Researcher: A lone histidine sits in this site, one helical turn from an isoleucine. The target is a bacterial histidine kinase/HSP90-like ATPase domain-containing protein, and the binder is a 93-residue minibinder.

Target sequence: MYQLLPALRGESGLDRVVESTVAEFQRTSEIPVRLTIGGSAASVPITVTIGLHNILQRRLSDILNSSTATEVEVDLTIEAGNISLSVSDDGVEDPVNGQMDTERQLAGELGAHIEIVGSHGSGTRMVVGLPIETNGGNLDQTGDN

Starting binder: SALAERIDRYLRILLFLLATPVASFEDYVDLYREIQDDYRAADDDDDADADDIAEIREILRALRFMLRDMVREDPNSPDYRRRRRRTRAIFSA

Here is the predicted structure of the unmutated complex.
């Protein structure tokens, strides 16, 4: 099955990977997911793609295994110098139970900031933010047109 | 240069696996083993590019967490104990 190779040649993988991860979750969980992707994944390093995939996969698995969620929202926003991944669900799980320690560990190892916000019985929102522009900019001081 | 070309090939294979729902735990294990062998050879080579070594190390790190998480995702799987044992052996090798 090499149908994906032509698509990989000219396109970044992060948006493709997130789309595939969400599609598989919807098929297996029967929980609808609203997915929004903004920006271009062309410059995203593959190690960032792997890390964000791992965090997303873990969060979706937690939602399936321990939540009464009926809908999930996933938002991926890619800007110059920053990537934001957000996962929200409407389940009744209580985030103070410490169920997301693995997501925090994965985010820390990626160098990402993670924020988890929930209210009693109103769902959970996980936001992962990652700077992707850390290679000193000394050589990029070019004149404008 | 030779290591950078192999890293590029590994990244293409990895991206293909990540985007493919039929990719199996064994596919990721096989990729990890191949990358790990290259890392060990490059780490012992004084001529290897330090940036390439750092990149391959980060890929291995991310794969290790992914494989560990795949095992934990289904502890009721009939393969759970086999996969847990296999990942432990591979990570310690």
């Amino acid at each position: 099955m090499y149908q994906l190779l032509p698509a990989l040649r000219g396109e970044s993988g992060l948006d493709r990977v997130v789309e595939s991860t969400v599609a598989e979750f919807q098929r297996t969980s029967e929980i609808p997911v609203r997915l929004t992707i903004g920006g271009s994944a062309a410059s995203v390093p593959i190690t960032v793609t792997i890390g964000l995939h791992n965090i997303l996969q873990r969060r979706l698995s937690d939602i399936l295994n321990s939540s009464t969620a009926t809908e999930v929202e996933v938002d991926l926003t890619i800007e110059a110098g920053n990537i934001s991944l957000s996962v929200s669900d409407d389940g009744v799980e209580d985030p103070v139970n410490g169920q997301m320690d693995t997501e925090r560990q994965l985010a820390g190892e990626l160098g990402a900031h993670i924020e988890i916000v929930g209210s009693h019985g109103s769902g959970t929102r996980m936001v992962v933010g990652l700077p992707i522009e850390t290679n000193g900019g000394n050589l990029d001081q070019t004149g404008d047109n | 240069s030779a290591l950078a070309e192999r890293i590029d090939r590994y990244l293409r294979i990895l991206l293909f696996l990540l985007a493919t729902p039929v990719a199996s735990f064994e596919d990721y294990v096989d990729l990890y083993r191949e990358i790990q062998d290259d890392y060990r050879a490059a780490d012992d080579d004084d001529d290897a590019d330090a940036d390439d070594i750092a990149e391959i190390r980060e890929i291995l790190r991310a794969l290790r967490f992914m494989l560990r998480d795949m095992v934990r995702e289904d502890p009721n799987s009939p393969d759970y104990r086999r996969r847990r044992r296999r990942t432990r052996a591979i990570f310690s090798a």

How do they meet?

Modeller: Every structure and binding effect here is computed, with no experimental measurement behind it. The binder's first helix lies against target L8, V17, I46, I50 and H53, while its third reaches target N54, R58, L106 and E109. Each design is compared with the parent, the best so far, and changes always name binder residues.

Researcher: Take L15->M with F65->L. In the first helix, L15 touches target L8, G13 and I46; in the third, F65 touches target L106 and E109.

Modeller: The design ranks level with the parent, which stays. M15 trades target L8 for T49, L65 loses target L106, and binder F16 picks up target Y2. These gains and losses may cancel.

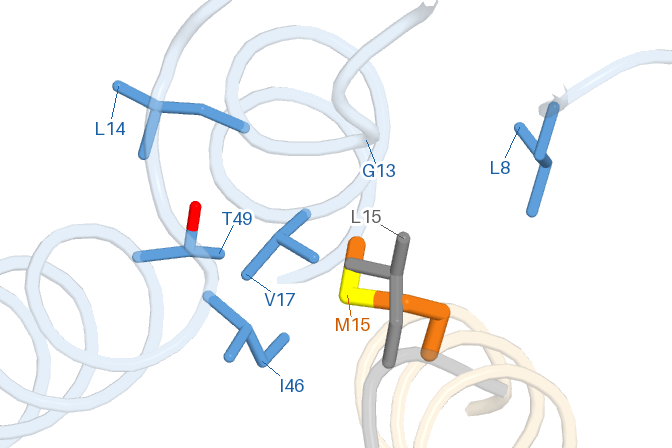
L15->M near target L8, I46 and T49, with the old side chain gray, the new one orange and target residues blue. The close-ups each come from a single predicted structure, whose polar contacts are dashed; a bond that most other predictions lack is treated as absent in the text.

Researcher: What about L15->V and F65->M, plus A62->S, where the third-helix alanine rests on target I50?

Modeller: Predicted binding is stronger, and all three carry forward. The pose shifts: V15 meets target L8, T49 and I50, M65 meets target N54 and L106, and S62 grazes target N54. Binder L11 also reaches target I50. The shorter valine may let the helix settle differently, though no single change can take the credit.

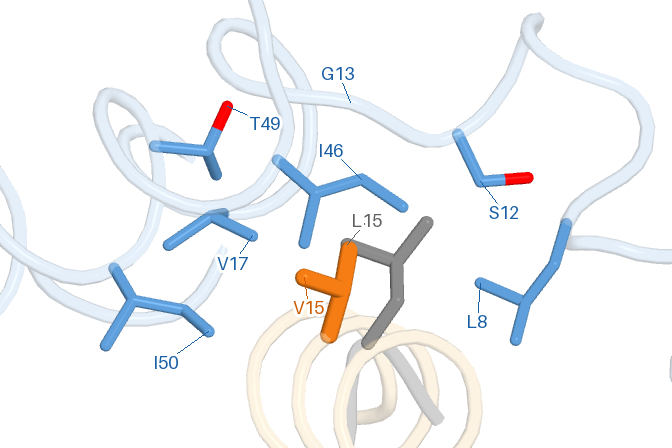
L15->V among target L8, I46, T49 and I50.

Researcher: Next, A19->E and E55->F. First-helix A19 lies against target R16 and V17, and third-helix E55 only brushes target T47.

Modeller: It scores far below the parent, with no reliable pose. Glutamate may be too large or too charged for the alanine's spot, despite the nearby arginine, but the phenylalanine could also be responsible.

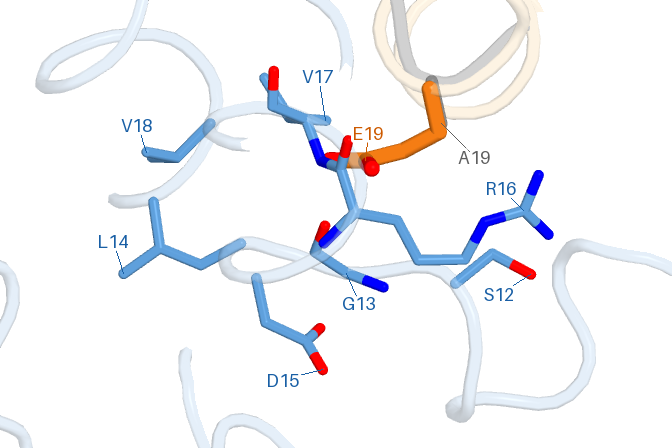
A19->E laid onto the parent's pose, near target R16 and V17.

Researcher: And D27->S alone? That second-helix aspartate just skims target Y2.

Modeller: It is expected to reduce affinity. S27 has no lasting target contact, and binder I13 loses target L5. Such a marginal contact does little to explain the drop.

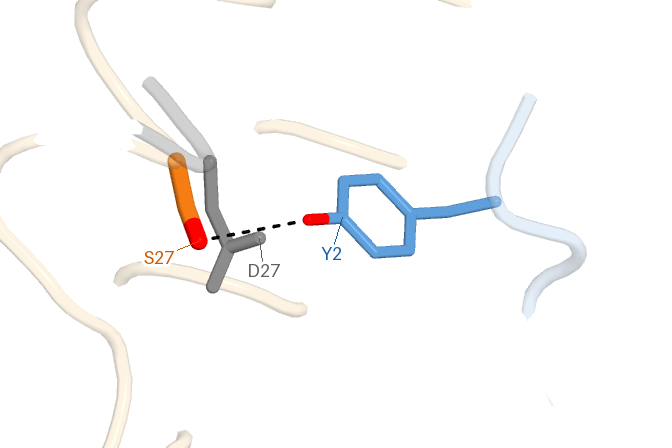
D27->S beside target Y2.

Researcher: Consider R12->G, L18->R and R61->S. In the first helix, R12 leans on target I46, while L18 touches target V17 and H53 and makes a backbone hydrogen bond to target S20. Third-helix R61 forms a salt bridge with target E109.

Modeller: Predicted binding is much weaker, and the binder's placement is uncertain. Glycine can loosen a helix, arginine brings charge to a hydrophobic contact, and serine cannot keep the salt bridge. Any of these might contribute.

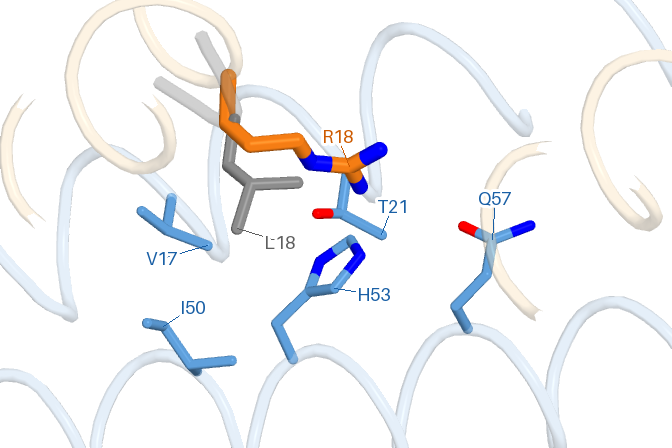
L18->R laid onto the parent's pose, near target V17, I50 and H53.

Researcher: How does V15->Y fare, replacing the valine against target L8, T49 and I50?

Modeller: It ranks lower. The pose moves, and Y15 touches target S12, G13, I46 and T49. Binder L11 loses target I50, and binder L18 loses its backbone hydrogen bond. Despite new contacts elsewhere, the ring seems to push the helix out of its seat.

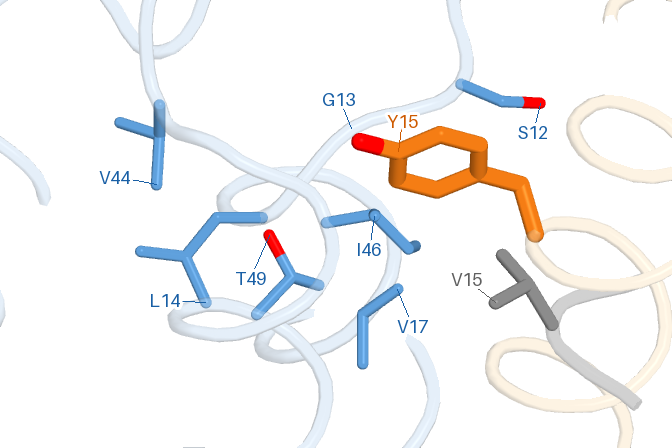
V15->Y near target S12, G13, I46 and T49.

Researcher: Suppose V15->Y comes with A19->Y and M66->T. A19 contacts target R16 and V17, and third-helix M66 lightly touches target I50, H53 and N54.

Modeller: That ranks far lower, without a dependable pose. Y15 is already unfavorable alone, and a second ring one turn away may add crowding. The threonine's share is unknown.

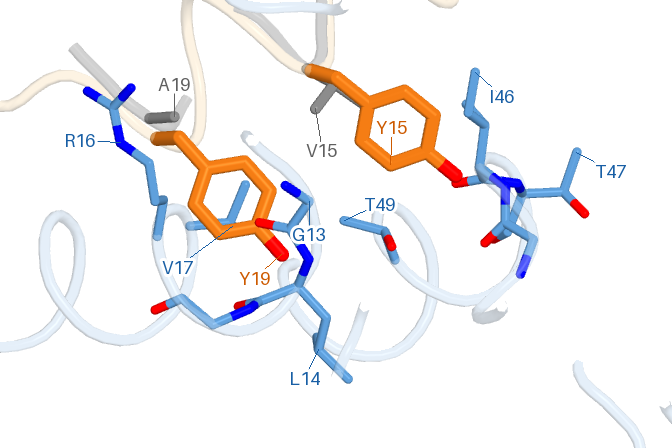
V15->Y and A19->Y laid onto the parent's pose, near target G13, R16, V17 and I46.

Researcher: Then L14->A, R61->T and E73->Q? First-helix L14 rests on target I50, R61 pairs with target E109, and third-helix E73 hydrogen-bonds to target Q57.

Modeller: Together they are expected to hurt badly, and no convincing pose emerges. Glutamine can still hydrogen-bond, so the lost leucine bulk and salt bridge are likelier causes, though neither is isolated.

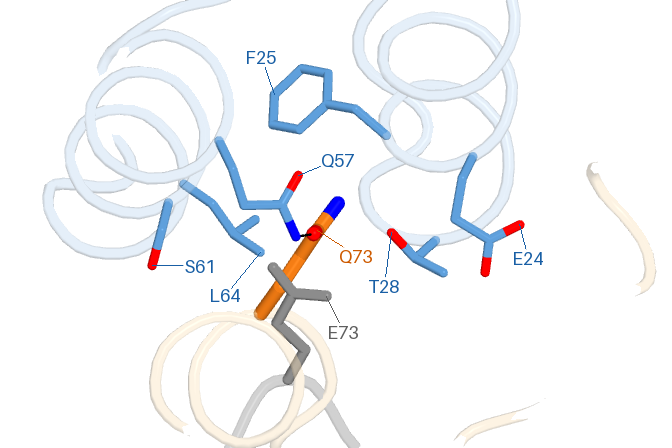
E73->Q near target E24, Q57 and S61.

Researcher: What of R12->L with R61->H? The arginines contact target I46 and E109, respectively.

Modeller: The design scores far below the parent and has no trustworthy pose. Histidine is shorter and mostly neutral, so it probably replaces the salt bridge poorly. Every design lacking R61 so far falls sharply, but each has other changes too.

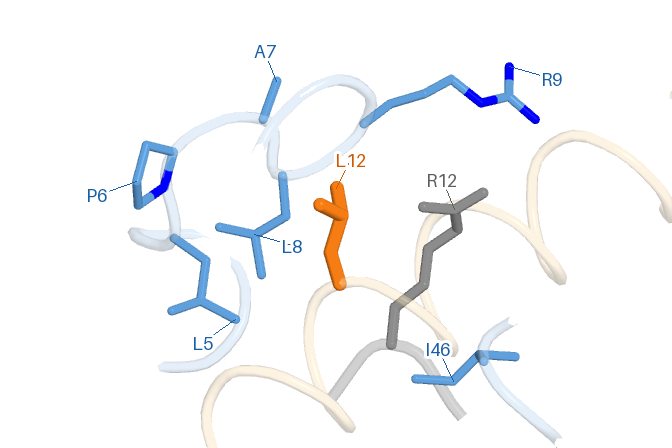
R12->L near target L8, R9 and I46.

Researcher: V15->L restores the starting leucine where valine touches target L8, T49 and I50. What happens?

Modeller: Predicted binding is weaker. L15 meets target S12, I46 and T49, and binder L11 again loses target I50. As with tyrosine, extra length appears to hold the helix away from that isoleucine. This isolates valine's advantage in this parent.

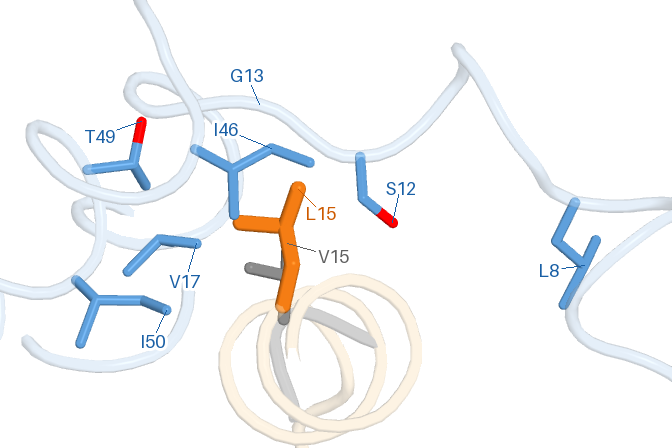
V15->L near target S12, I46, T49 and I50.

Researcher: How about M65->Q, where methionine lies against target N54 and L106?

Modeller: The change is expected to hurt. Q65 loses both contacts and only grazes target R58. Binder R72 gains bonds to target S61 and D62, apparently without compensating. A polar amide probably suits the target's leucine less than methionine does.

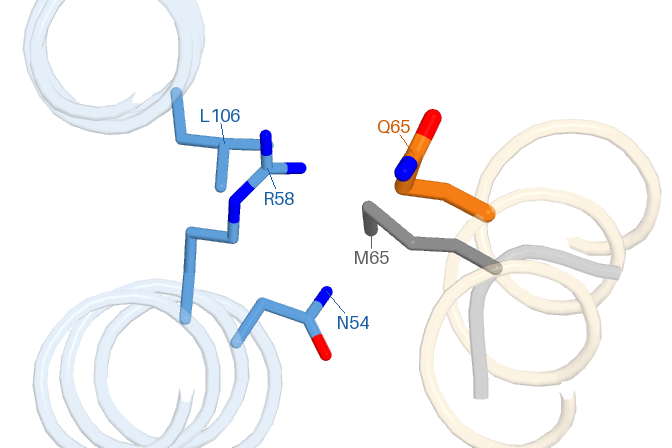
M65->Q near target N54, R58 and L106.

Researcher: Now L11->Y, R12->K and L18->F, all in the first helix. L11 touches target I46 and I50, R12 touches target I46, and L18 touches target V17, H53 and S20.

Modeller: It ranks far lower, and the pose is unresolved. Two rings may overfill spaces that fit leucine, although the lysine's effect cannot be separated.

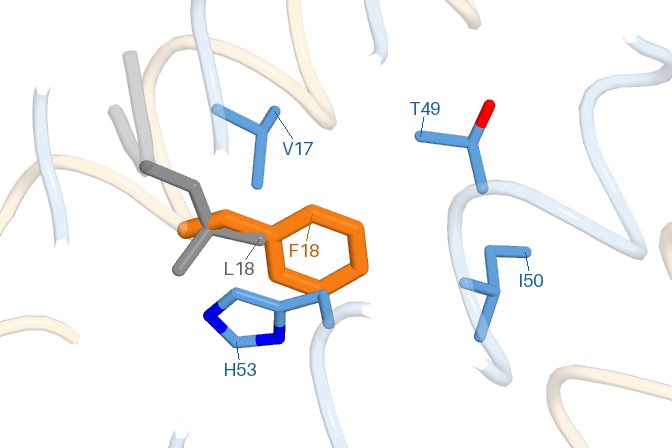
L18->F near target V17, I50 and H53.

Researcher: And M66->K? The methionine makes only glancing contact with target I50, H53 and N54.

Modeller: This scores above the parent and replaces it. K66 brushes target H53 and Q57, while binder P21 gains target S20 and binder I13 loses target L5. Those contacts hardly explain the gain, though lysine may suit these polar surroundings.

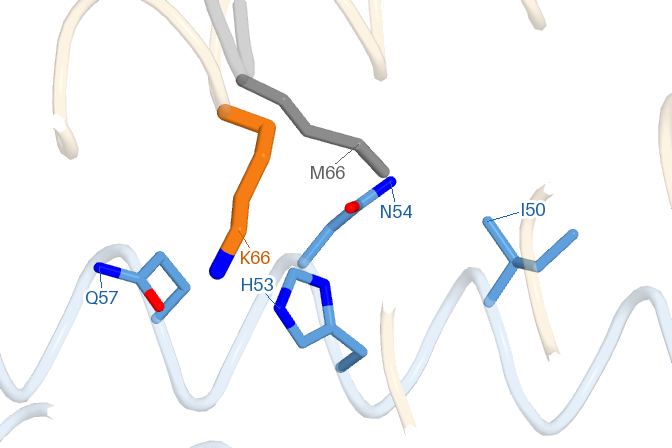
M66->K near target H53, N54 and Q57.

Researcher: Take L18->M with A19->F. Both old residues touch target V17; L18 also meets target H53 and S20, and A19 meets target R16.

Modeller: The pair is expected to reduce affinity greatly, with no credible pose. Methionine is close to leucine in size, so crowding by phenylalanine is my tentative explanation.

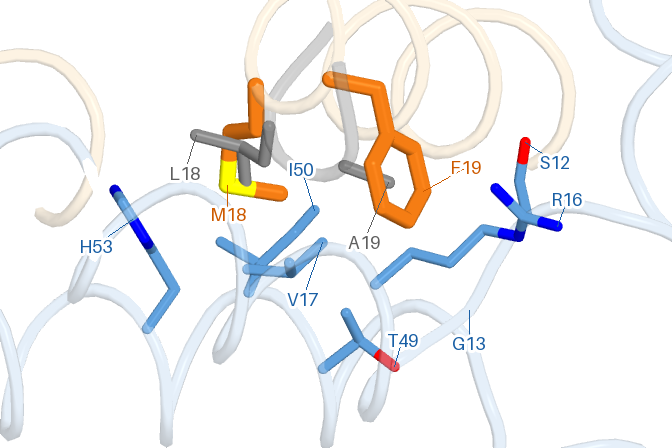
L18->M and A19->F near target R16, V17 and H53.

Researcher: What does E34->Q do, at a second-helix position with no persistent target contact?

Modeller: Predicted binding is essentially unchanged, so the parent stays. Q34 makes no stable contact either, suggesting that this charge matters little to the interface.

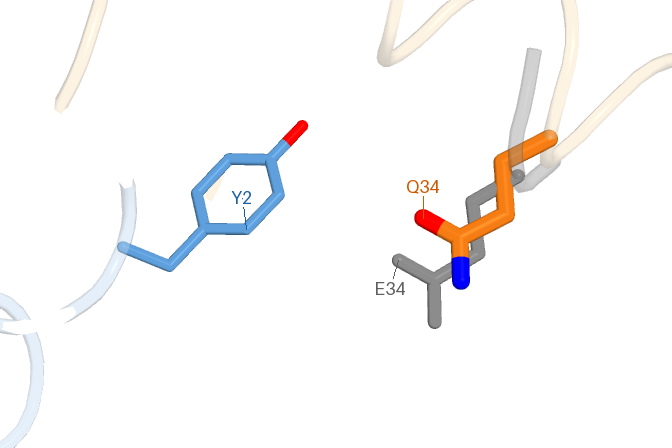
E34->Q shown with target Y2.

Researcher: And D30->T with R72->K? Second-helix D30 has no regular target partner. Third-helix R72 hydrogen-bonds to target S61 but sits near the like-charged target R58.

Modeller: It scores about the same, and neither change is kept. Neither new residue holds a target contact. Binder K66 gains a salt bridge to target E24, while binder E73 approaches that same acid and loses its bond to target Q57. The effects plausibly offset one another.

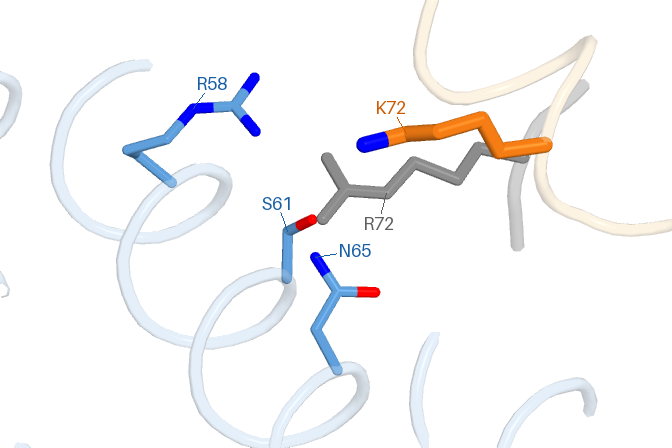
R72->K near target R58 and S61.

Researcher: Consider F16->S, A19->L and E26->L. First-helix F16 touches target A7, A19 touches target R16 and V17, and second-helix E26 has no consistent contact.

Modeller: Predicted binding is far weaker. L19 keeps the alanine's partners, but S16 and L26 hold none. The pose shifts, and binder V15 loses target I46, T49 and I50. Leucine may wedge the helix away, or losing the ring may unseat it.

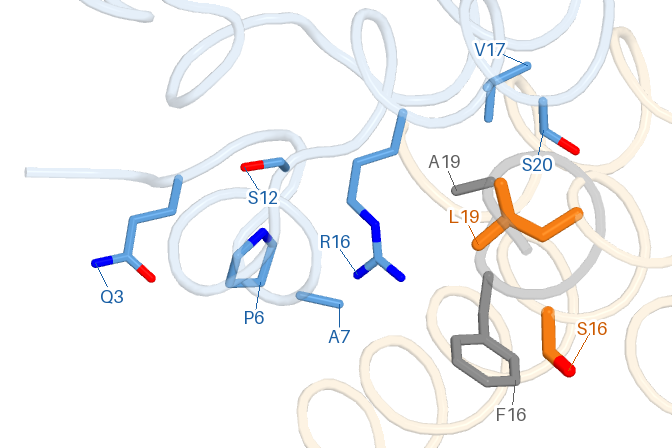
A19->L and F16->S near target A7, R16 and V17.

Researcher: What about R12->E with E58->F? R12 leans on target I46, and third-helix E58 sits close to another acid, target E109.

Modeller: It ranks far higher and becomes the parent. E12 forms a salt bridge with target R9, and F58 settles against target I50 and G51. Binder D69 also gains a hydrogen bond to target Q57. The pair plausibly matches one charge, removes a repulsion and covers hydrophobic surface, with glycine leaving room for the ring. Their separate contributions are unknown.

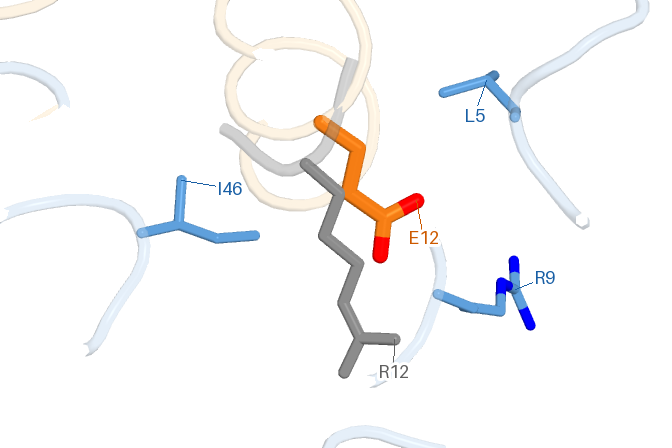
R12->E near target L5, R9 and I46.

Researcher: Which design is best overall?

Modeller: That one, which carries R12->E, L15->V, E58->F, A62->S, F65->M and M66->K. It ranks far above the start, and its predicted interface is confident.

Final binder: SALAERIDRYLEILVFLLATPVASFEDYVDLYREIQDDYRAADDDDDADADDIAEIRFILRSLRMKLRDMVREDPNSPDYRRRRRRTRAIFSA

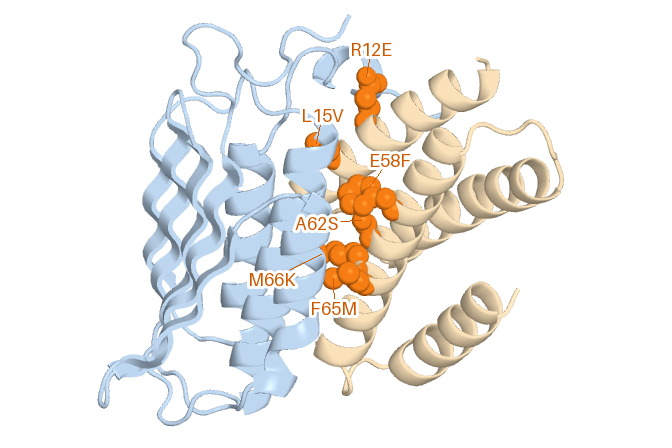
The final complex, with the target pale blue, the binder pale orange and side chains that differ from the start as orange spheres.

Researcher: So what does this target want from a binder?

Modeller: The predictions favor a closely fitted hydrophobic center. Binder L11, L14, V15 and F58 cover the target patch around I46 and I50, with valine preferred to leucine or tyrosine at 15. Binder L18 and A19 fit against target V17, and binder I13 and F16 cover the target's N-terminal stretch. Binder position 65 does better with methionine than glutamine beside target L106.

Around that center, they favor complementary polar partners: binder E12 with target R9, binder R61 with target E109, binder K66 with target E24, binder D69 with target Q57 and R58, and binder S62 with target N54.

They argue against enlarging binder A19, putting rings at binder 11 or 18, dropping binder R61, or keeping an acid at binder 58, although all that evidence comes from combined changes. Binder D27 is better kept than turned to serine, for unclear reasons. Like charges remain between binder R72 and target R58, and between binder E73 and target E24, so even the best design leaves imperfect pairings at its edge.